The surface this nanobody covered was one face of a helix and the loop that follows it, on the chaperone for tail fiber formation from Marfavirus. The helix mixes charged, polar and small hydrophobic side chains, while the loop is largely polar. All structures and outcomes here came from a structure prediction model, and real binding could differ.

Target sequence: MSQDIINALKVRVFDLSEVVQASQDRIKELEAVLGELVQILPVKAKEDGSYELAAIVEAAKSVVLAGDAEDEAEAEAEVEG

Starting nanobody, numbered sequentially rather than by an antibody scheme: EVQLLESGGGLVQPGGSLRLSCAASGRTDSILSMAWFRQAPGKERELVSEISSRGTTTYADSVKGRFTISRDNSKNTLYLQMNSLKPEDTAVYYCNAINSEYNELRTYWGQGTLVTVSS

Structure prediction before any mutation:
């Protein structure tokens, strides 16, 4: 009886370990993408060197907005010229 | 935590070559991405090249075809082969790594190595 319980618990531990491993693999994939983005985009790290996820989105928005401002300034120069 | 130490900078004539190295130590098995940045006097720090953990690379337009980034995982060392150097490549070159720590992204910088391209 105690050996049957031990065997059942071993199966449950194995199944849970497989789920945890799959989740950790997915997190690593997502972090690899984010790691590239923080090197490419002008993302500001916090003072302790960590990144807020929202800062990545804000950096992407700032690049888009900077492009829009540059396009607008170029159009204004053409009109005057 | 990750510590980065650059080497290989120096004085070189235009058209010359240099190879920069960045030795990584500490929790290097969690490094997600590594890069070289540079900062010329009076300018902002800019990305030169990036290499992902999967080996995909990115280069600034100004260095494409002249610089090659590579990483030797067995030695935990990042390299930048710089060929056909120009005076405008003169800068302090910094190694950068993005590490995963407790499901957070953290950036680490080396001290920098000076590259001077002058005749």
């Amino acid at each position: 009886m105690s050996q049957d319980i031990i065997n059942a618990l071993k199966v449950r531990v194995f199944d849970l370990s497989e789920v945890v491993q799959a989740s950790q693999d997915r997190i690593k994939e997502l972090e690899a993408v984010l790691g590239e983005l923080v090197q490419i985009l002008p993302v500001k790290a916090k003072e302790d060197g960590s990144y807020e996820l929202a800062a990545i989105v804000e950096a992407a928005k700032s690049v888009v907005l900077a492009g829009d401002a540059e396009d607008e300034a170029e159009a204004e120069a053409e009109v005057e010229g | 935590e990750v510590q980065l130490l650059e080497s290989g900078g120096g004085l070189v004539q235009p058209g010359g070559s240099l190879r920069l190295s960045c030795a990584a130590s500490g929790r290097t098995d969690s490094i997600l991405s590594m890069a070289w940045f540079r900062q010329a006097p009076g300018k902002e720090r800019e990305l030169v090249s990036e290499i992902s953990s999967r080996g995909t690379t990115t280069y600034a337009d100004s260095v494409k075809g002249r610089f090659t980034i590579s990483r030797d995982n067995s030695k935990n060392t990042l390299y930048l082969q710089m060929n056909s150097l120009k005076p405008e490549d003169t800068a302090v070159y910094y190694c950068n790594a993005i590490n995963s720590e407790y499901n957070e992204l953290r950036t680490y910088w080396g001290q920098g190595t000076l590259v001077t391209v002058s005749s």

In the starting complex, binder S33 and N96 hydrogen-bonded to target Q39, and binder I98 rested against target G35, V38 and Q39. Further along CDR3, binder L105, R106 and T107 ran beside the target loop from D48 to Y51. Each mutant was built on the best design so far, the parent, and compared with it. Mutations always refer to the binder.

The first mutant, L32R/S33A/R54I, was less likely to bind, by the model. In CDR1, L32 had leaned on target E31 and A32, and S33 had hydrogen-bonded to target Q39, while R54 in CDR2 had no consistent partner. Alanine lacks serine's hydroxyl, which may have cost something, but the mutant had no reliable placement from which to judge. The starting design remained the parent.

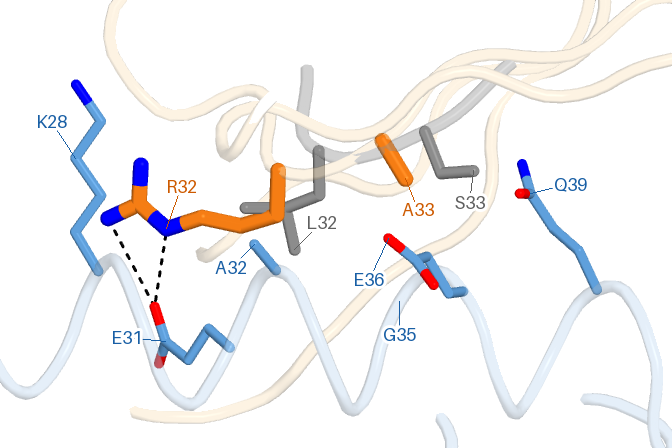
L32R and S33A near target E31, A32 and Q39, with old side chains in gray, new ones in orange and target residues in blue. In every panel, a dashed line is a polar contact in that particular model; the text follows the consensus of the predictions, so the two can differ.

I31V/L32R came out much less likely to bind in the prediction. Binder I31 had made no lasting contact with the target, so shortening it could have acted through the shape of CDR1. The model could not place this mutant with confidence, leaving the roles of the valine and the arginine unresolved.

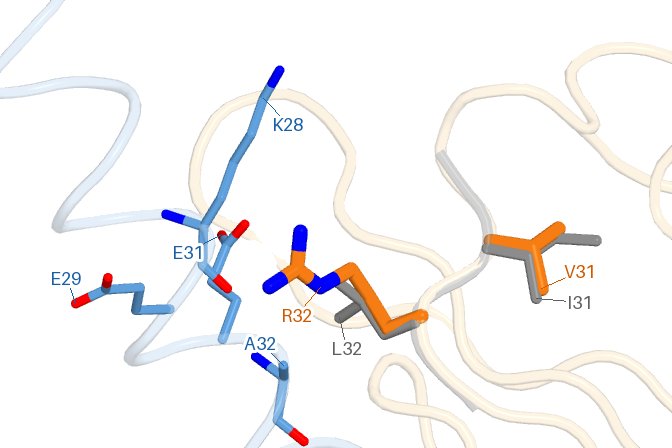
I31V and L32R laid onto the parent's pose, near target K28, E31 and A32.

With S52T/I98L, the modelled chance of binding fell sharply. Binder S52 had only grazed target E36, whereas I98 sat on the helix over target G35. A glycine leaves a shallow hollow in a helix surface, and leucine, which branches further from the backbone than isoleucine, may have fitted it poorly. No dependable complex emerged to show this.

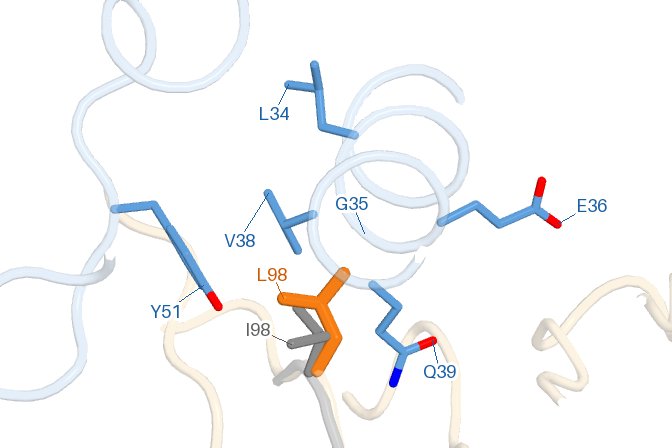
I98L laid onto the parent's pose, beside target G35, V38 and Q39.

R106A/T107N was also far less likely to bind, by the model, and its position on the target became uncertain. Binder R106 had formed a salt bridge with target D48 and a hydrogen bond to its backbone, neither of which an alanine side chain can make. T107 had paired backbone to backbone with target G49 and touched Y51. Asparagine keeps those backbone atoms but may favor the extended shape less.

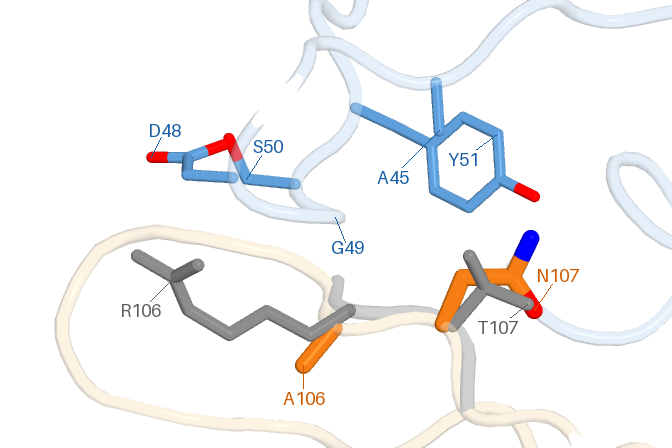
R106A and T107N laid onto the parent's pose, along target D48, G49, S50 and Y51.

The model rated S33N/A97V much less likely to bind and found no convincing pose for it. Binder S33 had been hydrogen-bonded to target Q39, and A97 in CDR3 had just brushed the same residue. Both replacements were larger, so crowding against the helix was a plausible cause.

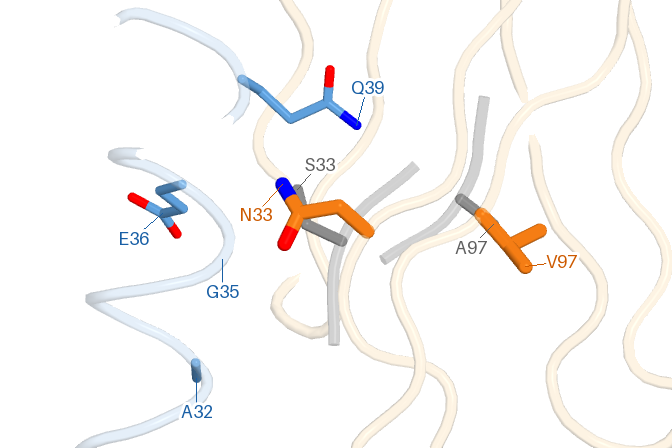
S33N and A97V near target G35, E36 and Q39.

For S53N/R106N, predicted binding again became far less likely, with no trustworthy pose. Binder S53 in CDR2 had hardly reached target A32. Asparagine at 106 can donate hydrogen bonds, but it has neither the reach nor the charge of arginine. Together with the alanine mutant, this suggested that the pairing with target D48 mattered, though neither changed 106 alone.

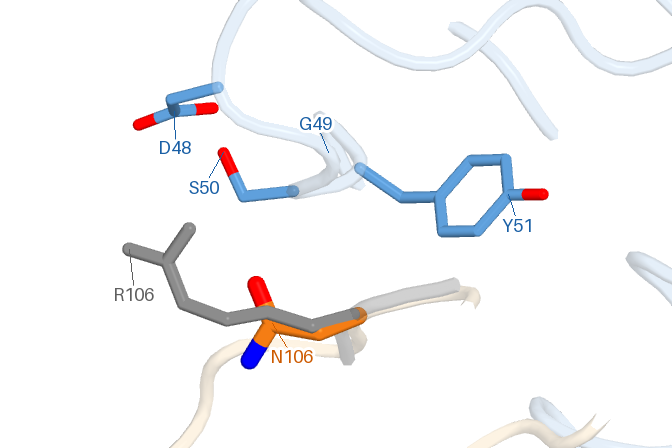
R106N laid onto the parent's pose, next to target D48, G49 and S50.

L32R/S33A/S53D was more likely to bind, by the model, and became the parent. Where leucine had offered only a nonpolar contact, binder R32 formed a salt bridge with target E31 and lay against K28. A33 gave up the hydrogen bonds to target Q39 and settled on G35, a natural partner for a methyl group. D53 only skimmed target K28 and A32, and binder L105 lost its side-chain packing on Y51.

The same CDR1 pair had fared worse alongside R54I, so the salt bridge could not be the whole explanation. Aspartate near target K28 may have helped, but its faint contacts did not establish that.

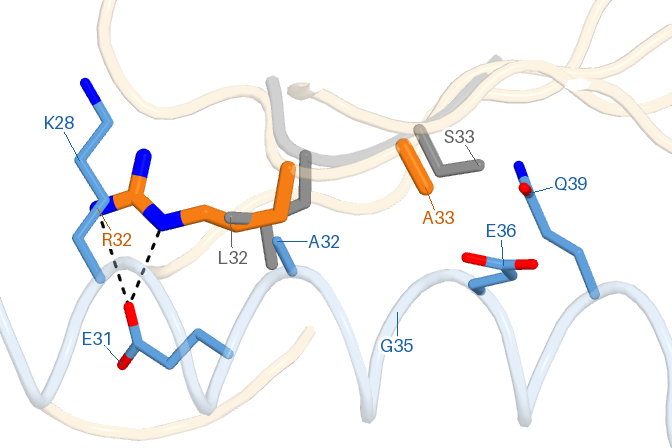
L32R and S33A near target K28, E31, G35 and Q39.

On this parent, A33L/R54Y/I98F made binding much less likely in the model. Binder A33 and I98 had both rested on target G35, and R54 still had no regular contact. Putting a leucine and an aromatic ring into that close approach probably overfilled it, although the pose was too uncertain to tell.

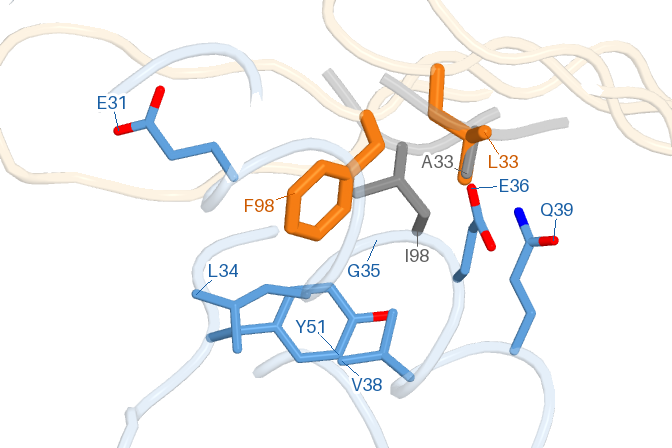
A33L and I98F around target G35, V38 and Q39.

R54I/N103G raised the predicted likelihood of binding, and both mutations were carried forward. Unlike the arginine, binder I54 packed against target E29 and A32, where the alanine methyl and the glutamate's carbon stem offered a small nonpolar patch. Position 103 in CDR3 stayed clear of the target before and after, so any benefit from glycine was presumably through the loop's shape. R54I had also been in the first mutant, a reminder that a mutation's company matters.

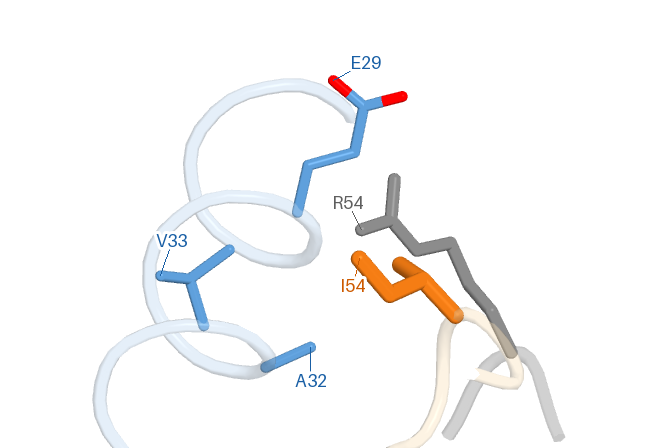
R54I beside target E29, A32 and V33.

I98L/S100Y left the nanobody far less likely to bind, by the model, and without a well-defined placement. Binder S100 had hydrogen-bonded to target E31, and tyrosine carries its hydroxyl much further out on a bulky ring. That could have broken the bond, while leucine again altered the shape lying over target G35.

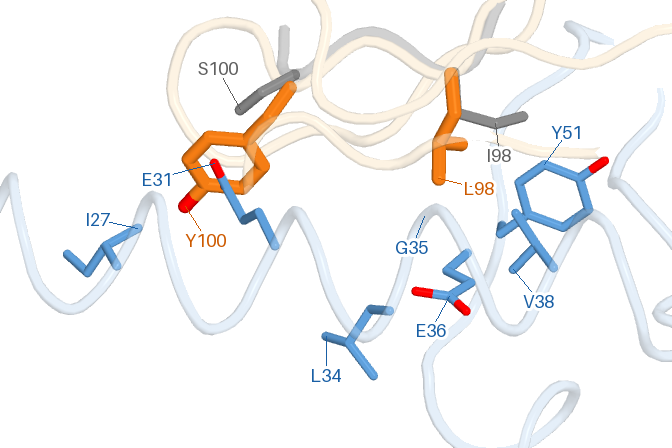
I98L and S100Y laid onto the parent's pose, near target E31, G35 and V38.

A large drop in the modelled likelihood of binding followed A35H/S52M. In the parent, binder A35 touched target Q39, and S52 now lay against target A32 and E36. These small side chains were already in contact, so histidine and methionine may simply have lacked room. The model gave no firm pose.

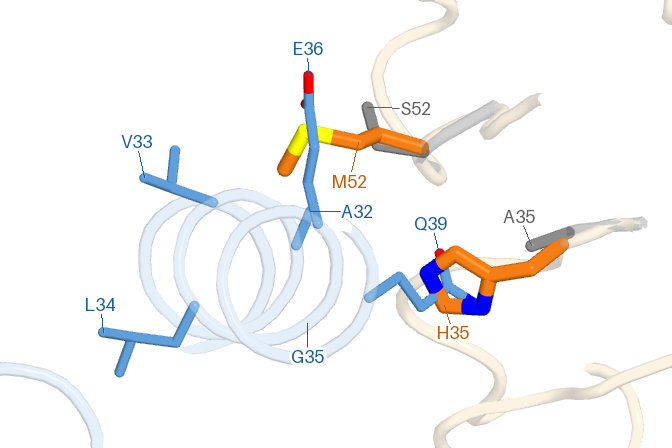
A35H and S52M laid onto the parent's pose, facing target A32, E36 and Q39.

D53G/L105E/T107N was predicted to be much less likely to bind and could not be positioned reliably. Binder L105 had packed on target E31 and L34 while its backbone bonded to Y51. Glutamate there would put a negative charge beside both an acid and a hydrophobic residue. The mutant also replaced T107 at target G49 and Y51 and removed the D53 side chain, which had scarcely met target A32, so the cause may have been shared.

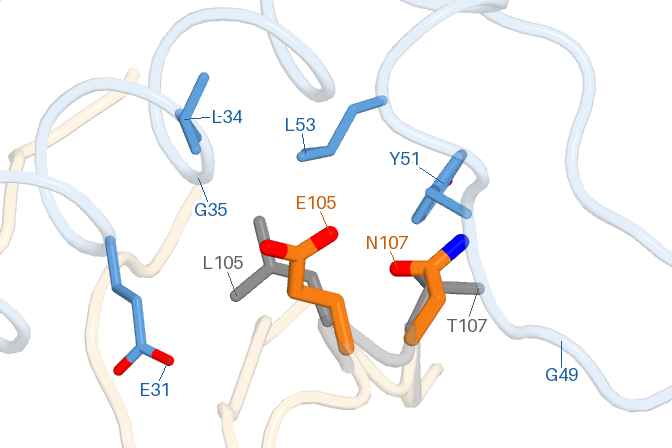
L105E and T107N laid onto the parent's pose, near target E31, L34, G49 and Y51.

By the model, E50G/E104Q was more likely to bind, and it took over as parent. Binder E50 in CDR2 had pressed on target E36, Q39 and I40, with its charge close to that of E36. Binder E104 in CDR3 had a similar conflict with target D48. G50 no longer made steady contact, and Q104 kept the packing on target S50 without the charge. Binder T58 gained a hydrogen bond to target E36 as binder S52 lost its packing there. Relief of repulsion was the likely reason for the gain, though the two mutations could not be separated.

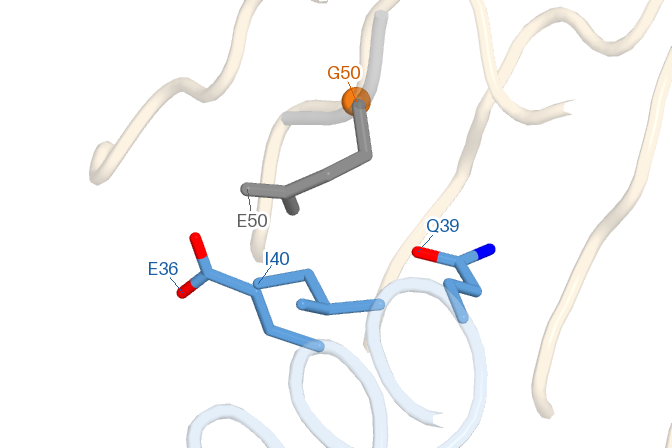
E50G opposite target E36, Q39 and I40.

I54R/T58Y lowered the computed chance of binding. Binder R54 stayed on target A32 and formed a salt bridge with E36, but lost the contact with E29. Y58, in CDR2, kept the packing on target I40, lay against E36 and hydrogen-bonded to Q39. However, the hydrogen bonds from binder T58 and T56 to target E36 both disappeared, and the new polar contacts apparently did not make up for what was lost.

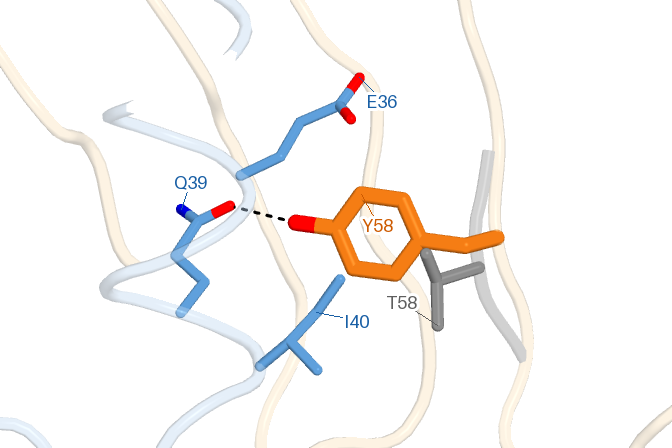
T58Y beside target E36, Q39 and I40.

The model also found R32Q/A33S less likely to bind than the parent. Binder Q32 still touched target E31 and hydrogen-bonded to the backbone of A32, but the salt bridge and the K28 contact were gone. S33 stayed on target G35 and recovered the hydrogen bonds to Q39. This suggested that the charge pair was worth more in this background than the added neutral bonds.

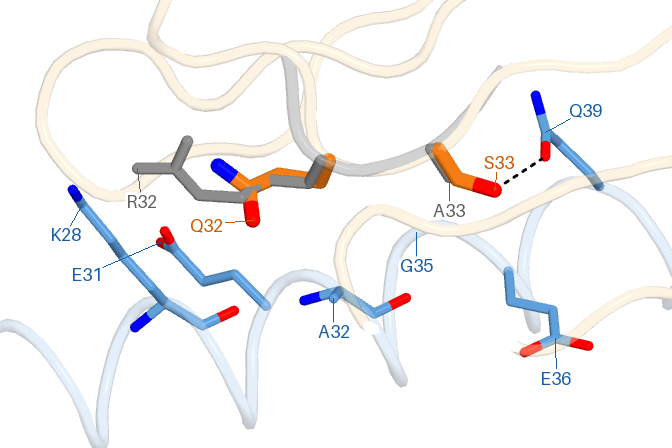
R32Q and A33S near target K28, E31, A32 and Q39.

With I54V/T56Y/I98T, binding became far less likely in the prediction, and no clear pose remained. Valine shortened the side chain that had covered target E29 and A32, and tyrosine replaced the CDR2 threonine bonded to target E36. Threonine at 98 kept isoleucine's branching but was smaller and polar, probably a poor match for target G35 and V38.

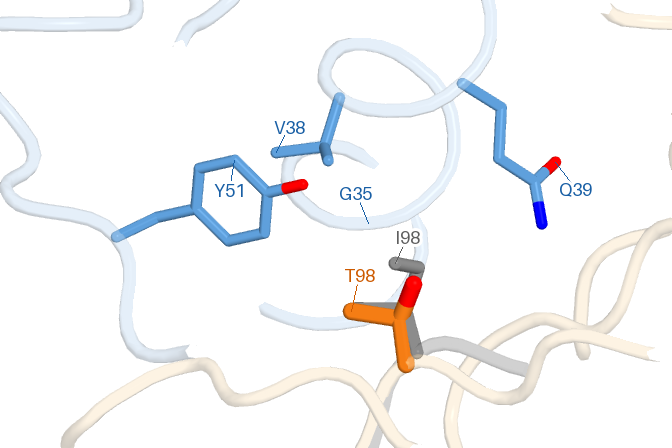
I98T next to target G35, V38 and Q39.

S52R/D53N/I98M was much less likely to bind, by the model, which could not settle on a placement. Binder S52 had been in light contact with target A32 and E36, and D53 with A32. Arginine might complement E36 but needs considerable space, and asparagine removed the charge at 53. Flexible methionine may have filled the spot over target G35 less well than isoleucine.

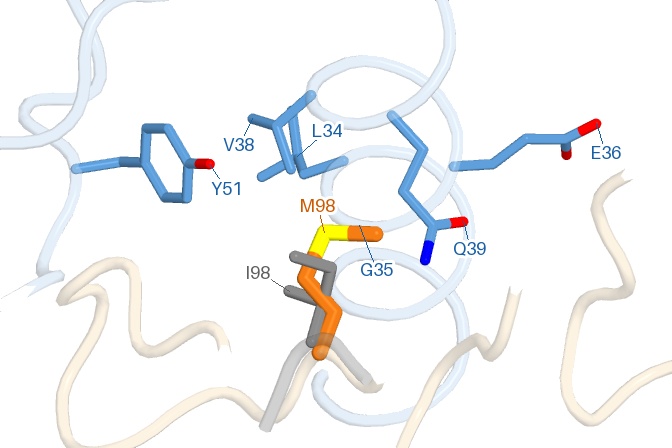
I98M laid onto the parent's pose, by target G35, V38 and Q39.

The best design overall was therefore L32R/S33A/E50G/S53D/R54I/N103G/E104Q. It was far more likely to bind than the starting nanobody, by the model, although confidence in its interface was only moderate.

Final sequence: EVQLLESGGGLVQPGGSLRLSCAASGRTDSIRAMAWFRQAPGKERELVSGISDIGTTTYADSVKGRFTISRDNSKNTLYLQMNSLKPEDTAVYYCNAINSEYGQLRTYWGQGTLVTVSS

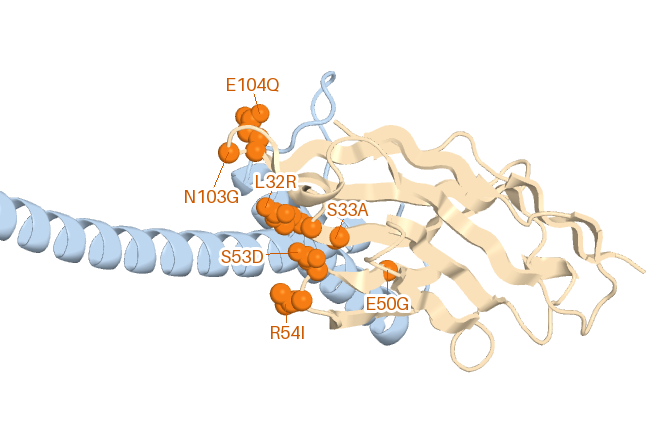
The whole final complex, with the target in pale blue, the binder in pale orange and side chains that differ from the start as orange spheres.

The predictions favored a binder that answered this target's acids with positive or neutral polar groups: R32 and S100 at target E31, T56 and T58 at target E36, and R106 at target D48. They also favored close nonpolar packing along the helix, with binder A33 and I98 over target G35, I54 on target E29 and A32, and L105 on target L34. Binder N96, A35 and F37 met target Q39, binder L47 covered I40, and the backbones of binder 105 and 107 paired with target Y51 and G49.

The main things to avoid, going by the model, were acids at binder 50 and 104, extra bulk at 33, 35 and 52, and loss of the arginine at 106. Every mutant that replaced I98 also fared much worse. Since all mutations came in groups, these preferences were inferred from recurring patterns and contacts rather than shown for any single position.